The surface covered by this minibinder was a pocket lined with aromatic side chains, together with the loops and an exposed strand around it. It belongs to a bacterial peptidyl-prolyl cis-trans isomerase, an enzyme that speeds the rotation of peptide bonds preceding proline.

Target sequence: MEETDSGLFIQVLQGGSGPPAGYGDEMGVHYTVWLPNGSKVDSSHDHDPPEPYPLILGSTSLIDGWVEGVTGMRMGERRKLVLPYDLAYGTEGRPPAIPAYSPLVFEVELADHIPAGEG

Starting binder, 73 residues: MSEEELKEFLEFKEKLLNEFGTRNTIMTLEISSLKSLKELREFVDRIERNMSRPDIFPGLAKEFRKIVKKVMN

The binder's second helix lay in the pocket, while its other three helices and connecting loops touched the surroundings. Every structure and outcome here was computed by a model, and none was measured. Each mutant was made from the best design so far, the incumbent, and compared with it.

## Mutant 1: S32K/I47K

We began with two lysines. Binder Ser32, in helix 2, had only grazed the target's Tyr89, and Ile47, in helix 3, had brushed its Tyr53 and Pro54.

The mutant ranked worse, and the starting design stayed. The model could not place it reliably. Two long, charged side chains may have been hard to accommodate together, but neither could be blamed individually.

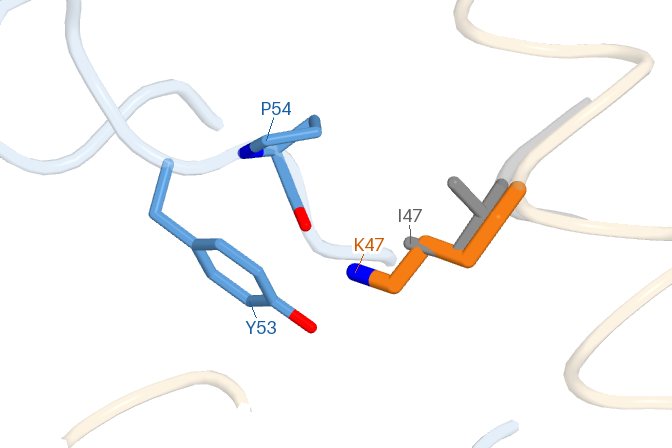
I47K overlaid on the earlier pose near target Tyr53 and Pro54, with the old side chain gray, the new one orange and target residues blue. These views use one predicted model apiece and draw its polar contacts as dashes; the text counts only contacts that most of the models share.

## Mutant 2: M27P/E30K

Both edits fell in helix 2. Binder Met27 had rested against the target's Tyr53, while Glu30 had hydrogen-bonded to that tyrosine and touched target Ser61 and Leu62.

This pair was predicted to bind more weakly and was dropped. No dependable pose emerged. Proline can distort a helix, and lysine cannot accept a hydrogen bond as glutamate does, so either might have been responsible.

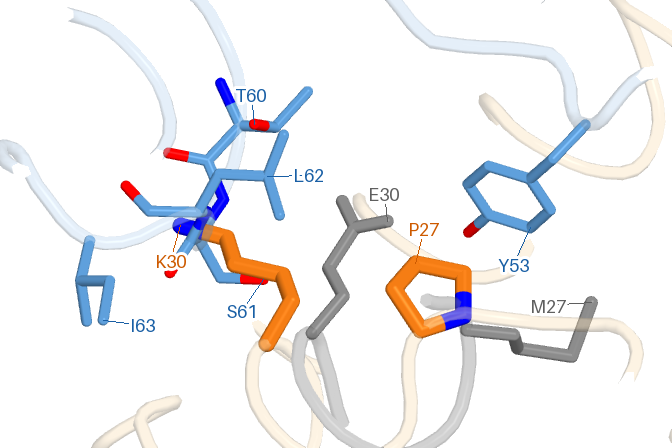
M27P/E30K overlaid on the earlier pose, with target Tyr53, Ser61 and Leu62.

## Mutant 3: E30L/L34Q

Here binder Glu30, the hydrogen-bond partner of target Tyr53, became leucine. Leu34, in the loop after helix 2, had leaned on target Ser61 and became glutamine.

The edits were predicted to diminish binding and were discarded. With the binding arrangement uncertain, we could only suspect the loss of Glu30's carboxylate, which this mutant shared with the previous one.

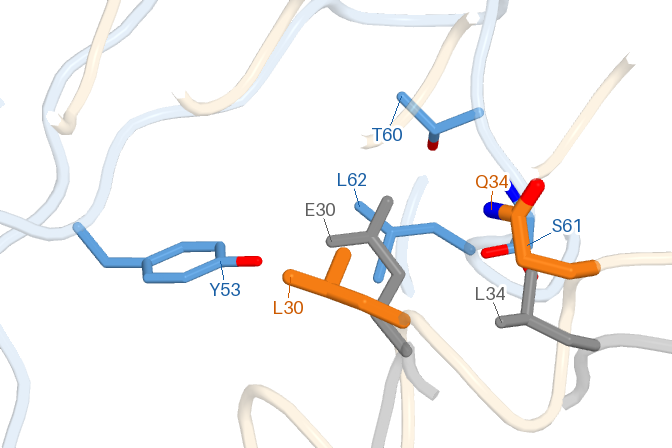
E30L/L34Q overlaid on the earlier pose, with target Tyr53, Ser61 and Leu62.

## Mutant 4: T25V/I26P

Now to the start of helix 2. Binder Thr25 had touched target Val33, Asp42, Tyr89 and Phe106, with backbone hydrogen bonds to Tyr31, Asp42 and Tyr89 and a side-chain bond to Asp42. Binder Ile26 had nestled among target Tyr31, Tyr53, Trp66 and Phe106.

The mutant was predicted to bind more tightly and became the incumbent. Of those hydrogen bonds, Val25 kept only the backbone one to Asp42, and both new residues lost Phe106, so the contacts did not explain the gain. Valine may have suited the greasy pocket, and proline fits well in a helix's first turn, but their contributions were not separated.

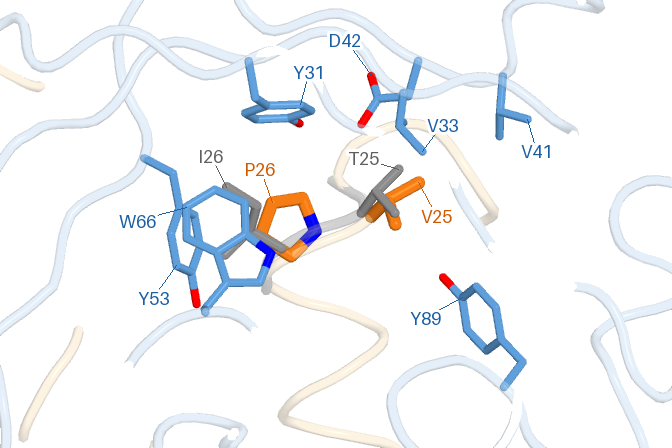
T25V/I26P among target Tyr31, Val33, Asp42, Tyr53, Trp66 and Tyr89.

## Mutant 5: I47K

The helix 3 lysine returned, this time alone. In the incumbent, binder Ile47 had no lasting contact with the target.

The mutant ranked far higher, and Lys47 was carried forward. It hydrogen-bonded to target Tyr53 and the backbone of target Pro54, while binder Asn50 gained a bond to the backbone of target Leu55. Lysine's reach and donor group probably satisfied polar atoms that isoleucine could not. Mutant 1 may therefore have suffered from S32K, or from lacking Val25 and Pro26.

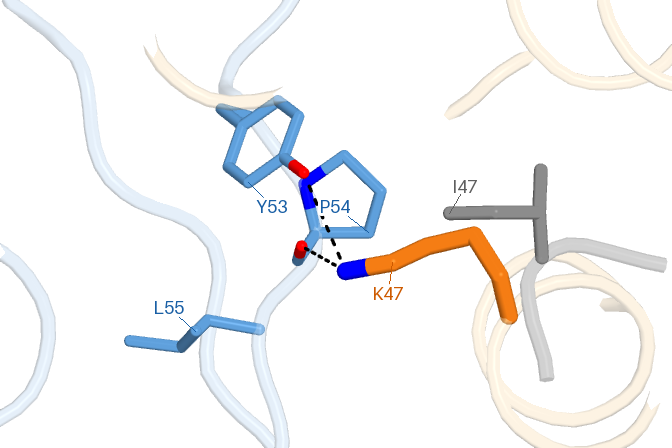
I47K beside target Tyr53, Pro54 and Leu55.

## Mutant 6: L29V

Binder Leu29 projected from helix 2 onto the target's Ala88, Tyr89 and Phe106. The edit shortened it by one carbon.

Predicted binding was far weaker, so leucine stayed. The model found no convincing placement. Valine is shorter, branches next to the backbone and favors helices less, any of which might have loosened the fit.

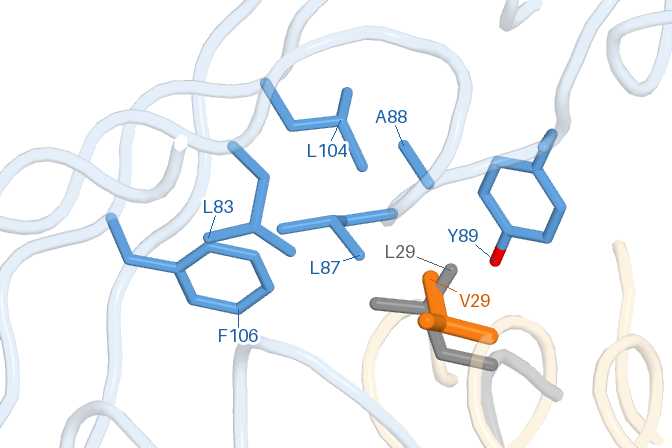
L29V overlaid on the earlier pose, with target Ala88, Tyr89, Leu104 and Phe106.

## Mutant 7: N24H/P26L/K47F

Three binder residues around target Tyr53 changed together. Asn24, in the loop before helix 2, had touched it; Pro26 had sat against it, Tyr31 and Trp66; and Lys47 had hydrogen-bonded to it and the target's Pro54 backbone.

The combination ranked far lower and was set aside. His24 touched target His47 instead, Leu26 added target Phe106, and Phe47 lay against Tyr53 and Pro54 without hydrogen bonds. Binder Asn50 also lost its hold on target Pro54 and Leu55. Removing the lysine's bonds plausibly mattered, though the other edits could have contributed.

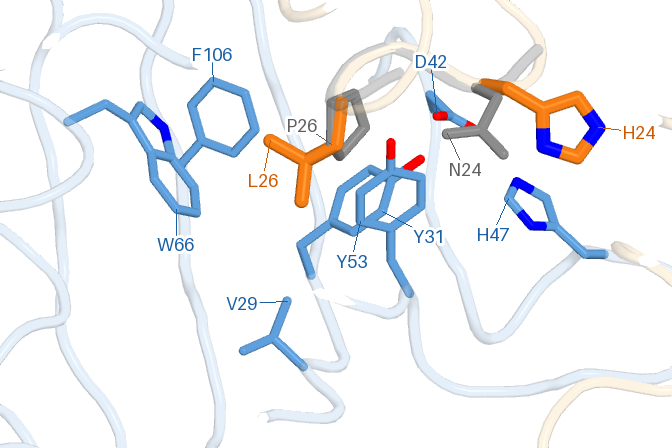
N24H and P26L with target Tyr31, His47, Tyr53, Trp66 and Phe106.

## Mutant 8: N24M

Next, binder Asn24, the loop residue touching target Tyr53, was replaced by itself.

Methionine was predicted to be damaging and was not kept. Like histidine before it, it touched target His47 rather than Tyr53. It made a backbone hydrogen bond to target Asp42, but binder Glu30 lost its grip on Tyr53. A larger residue here may have shifted helix 2 away from that tyrosine.

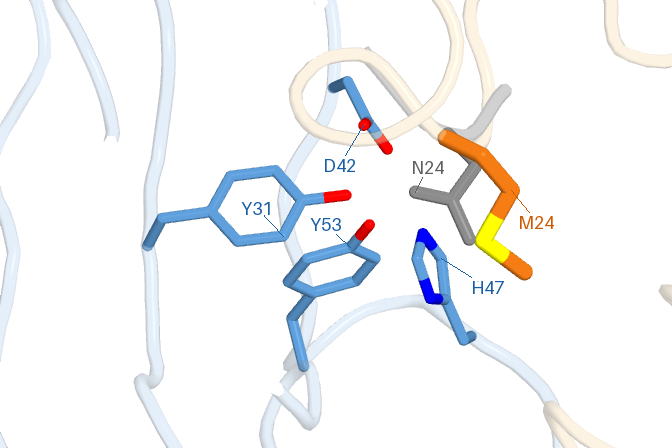
N24M with target Tyr31, Asp42, His47 and Tyr53.

## Mutant 9: P54R

The binder's own Pro54, in the loop after helix 3, had made no consistent contact with the target.

Arginine there was predicted to boost binding and joined the incumbent. It formed a salt bridge with target Asp112 and lay against target Ile114. Binder Ile56 also reached Asp112, while binder Arg53 gave up its bridge to it. The new arginine probably offered a better-placed charge, plus a long stem for hydrophobic contact.

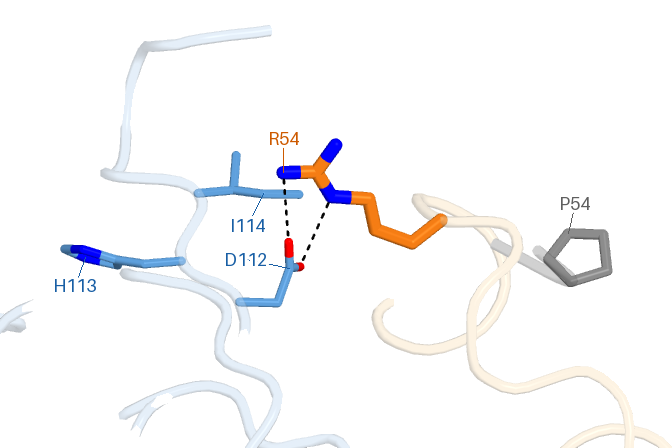
P54R near target Asp112, His113 and Ile114, with the old binder overlaid on the new pose.

## Mutant 10: E30I

Binder Glu30, which now both touched and hydrogen-bonded to target Tyr53, was exchanged for isoleucine.

The mutant ranked far worse, leaving glutamate in place. It had no trustworthy pose. Lysine, leucine and isoleucine all lack a side-chain acceptor, and this single edit strengthened the inference that the position needed one.

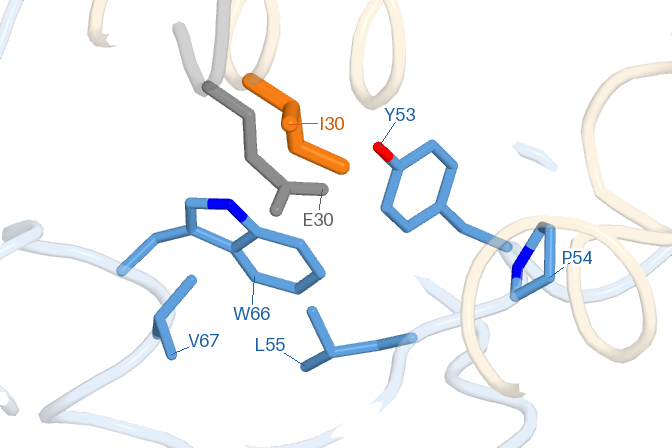
E30I overlaid on the earlier pose, with target Tyr53, Pro54, Leu55 and Trp66.

## Mutant 11: P26A/L29F/F57Y

In the pocket, binder Pro26 had met target Tyr31, Tyr53 and Trp66, and Leu29 had met Trp66, Ala88, Tyr89, Leu104 and Phe106. Binder Phe57, in the loop before helix 4, had covered target Gly28, Pro52 and Pro54.

The trio was predicted to be severely damaging and went no further. Its placement was unresolved. Alanine might have left a gap, phenylalanine crowded the pocket, or tyrosine buried a hydroxyl; we could not tell which.

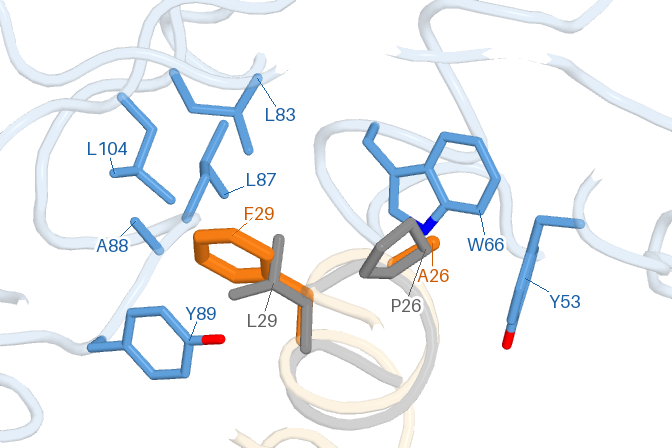
P26A and L29F overlaid on the earlier pose, with target Tyr53, Trp66, Tyr89 and Leu104.

## Mutant 12: L29I

This edit swapped binder Leu29 for its isomer, amid target Trp66, Ala88, Tyr89, Leu104 and Phe106.

The mutant was predicted to bind far more weakly, and leucine again remained. Ile29 kept Ala88, Tyr89 and Phe106 but missed Trp66 and Leu104. Since size was unchanged, shape was the likely cause: like valine, isoleucine branches close to the backbone.

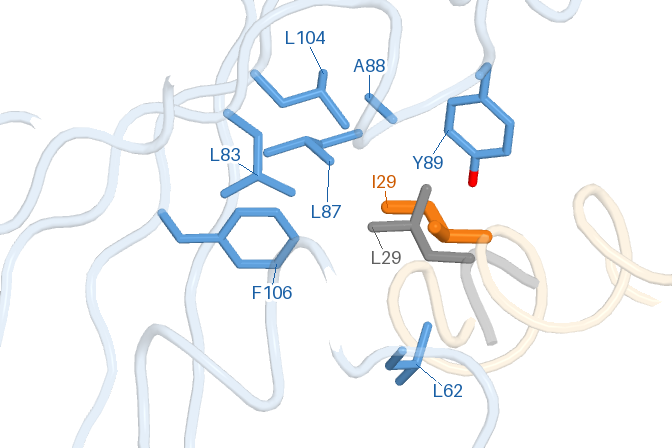
L29I with target Ala88, Tyr89, Leu104 and Phe106.

## Mutant 13: P26L

Leucine was now tried alone in place of binder Pro26, which faced target Tyr31, Tyr53 and Trp66.

It ranked lower, so proline was retained. Leu26 preserved those contacts and added target Phe106, much as the original isoleucine had. Extra contact was evidently not enough; proline's compact, rigid ring may have seated the helix better.

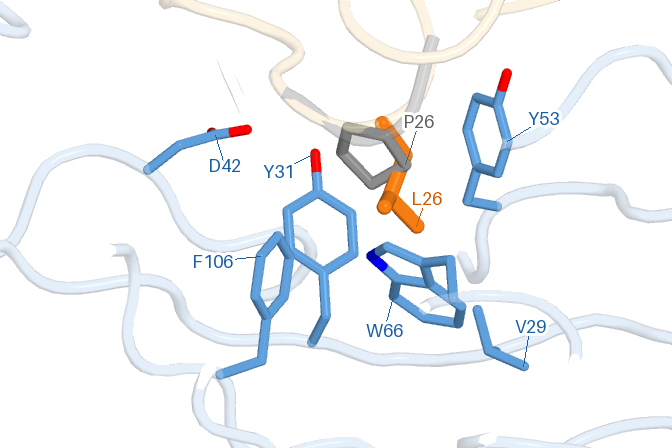
P26L with target Tyr31, Tyr53, Trp66 and Phe106.

## Mutant 14: M27L

Binder Met27, in helix 2, had just one partner, the target's Tyr53.

Leucine was predicted to diminish binding, and the incumbent stood. It touched the same tyrosine, so the contacts offered no explanation. Perhaps methionine's flexible, sulfur-containing chain followed the aromatic ring more closely.

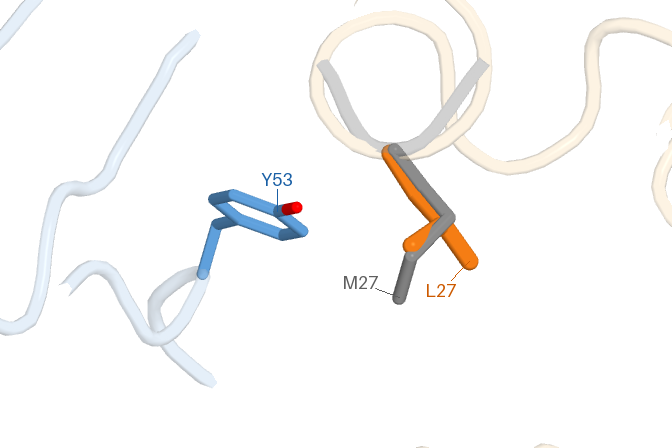
M27L beside target Tyr53.

## Mutant 15: L29E/R53S

Binder Leu29, surrounded by target Trp66, Ala88, Tyr89, Leu104 and Phe106, became glutamate. Binder Arg53, in helix 3, had formed a salt bridge with target Glu26 and became serine.

This mutant ranked far lower and was abandoned. The model settled on no reliable complex. Burying a charge among hydrophobic residues is usually costly, although the missing salt bridge could also have hurt.

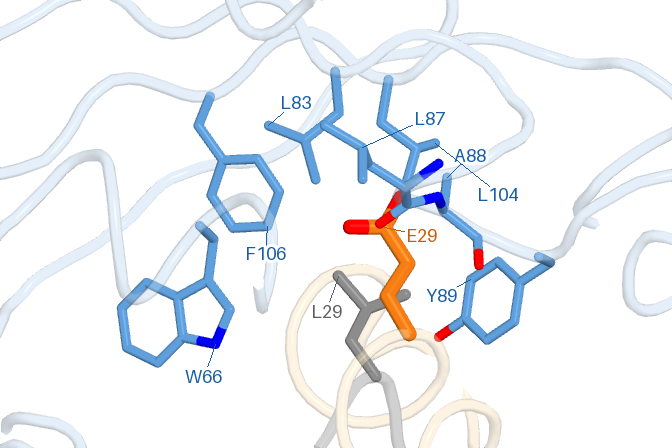
L29E overlaid on the earlier pose, with target Trp66, Tyr89, Leu104 and Phe106.

## Mutant 16: R46E/N50I/A61R

In helix 3, binder Arg46 had touched target Ile56. Binder Asn50 had lain along target Pro54, Leu55 and Ile56, hydrogen-bonding to Glu26 and the Leu55 backbone. Binder Ala61, in helix 4, had no regular target partner.

The set was predicted to be advantageous and was adopted. Glu46 kept Ile56 and added a hydrogen bond to target Ser59. Ile50 gave up the polar bonds but packed against all four of asparagine's partners, while Arg61 made no lasting contact. Hydrophobic cover for this strand and the new bond may both have helped, but no edit was isolated.

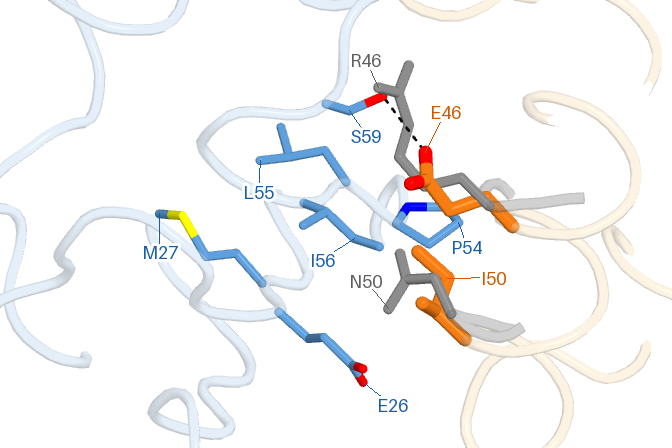
R46E and N50I with target Glu26, Pro54, Leu55, Ile56 and Ser59.

That mutant was the best overall. It carried T25V/I26P/R46E/I47K/N50I/P54R/A61R, ranked far better than the start, and had a confidently predicted interface.

Final binder: MSEEELKEFLEFKEKLLNEFGTRNVPMTLEISSLKSLKELREFVDEKERIMSRRDIFPGLRKEFRKIVKKVMN

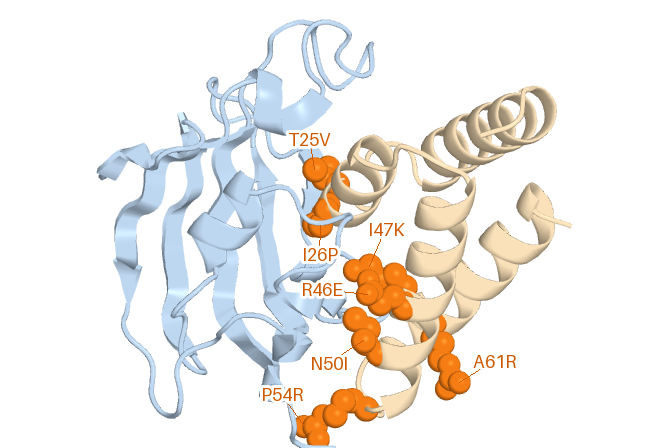
The final complex, with the target pale blue, the binder pale orange and side chains that differ from the start as orange spheres.

So what did this target want? In the pocket, the predictions favored compact, precisely shaped hydrophobic residues: the binder's Val25 and Pro26 as a pair, and especially Leu29 against target Ala88, Tyr89 and Phe106. Around target Tyr53, they favored binder Asn24 and Met27 for packing, with Glu30 and Lys47 supplying hydrogen bonds. At the rim, they favored binder Arg54 opposite target Asp112 and, as part of a group of edits, Glu46 and Ile50 near target Ser59 and Ile56.

The predictions argued against branching next to the backbone at binder position 29, a bulkier residue at 24, leucine at 26 or 27, and removing the carboxylate at 30. Phenylalanine or glutamate at 29 and phenylalanine at 47 also looked risky, though each was tried only alongside other edits. Overall, they favored a close fit in the pocket, ringed by side chains able to reach the target's polar groups.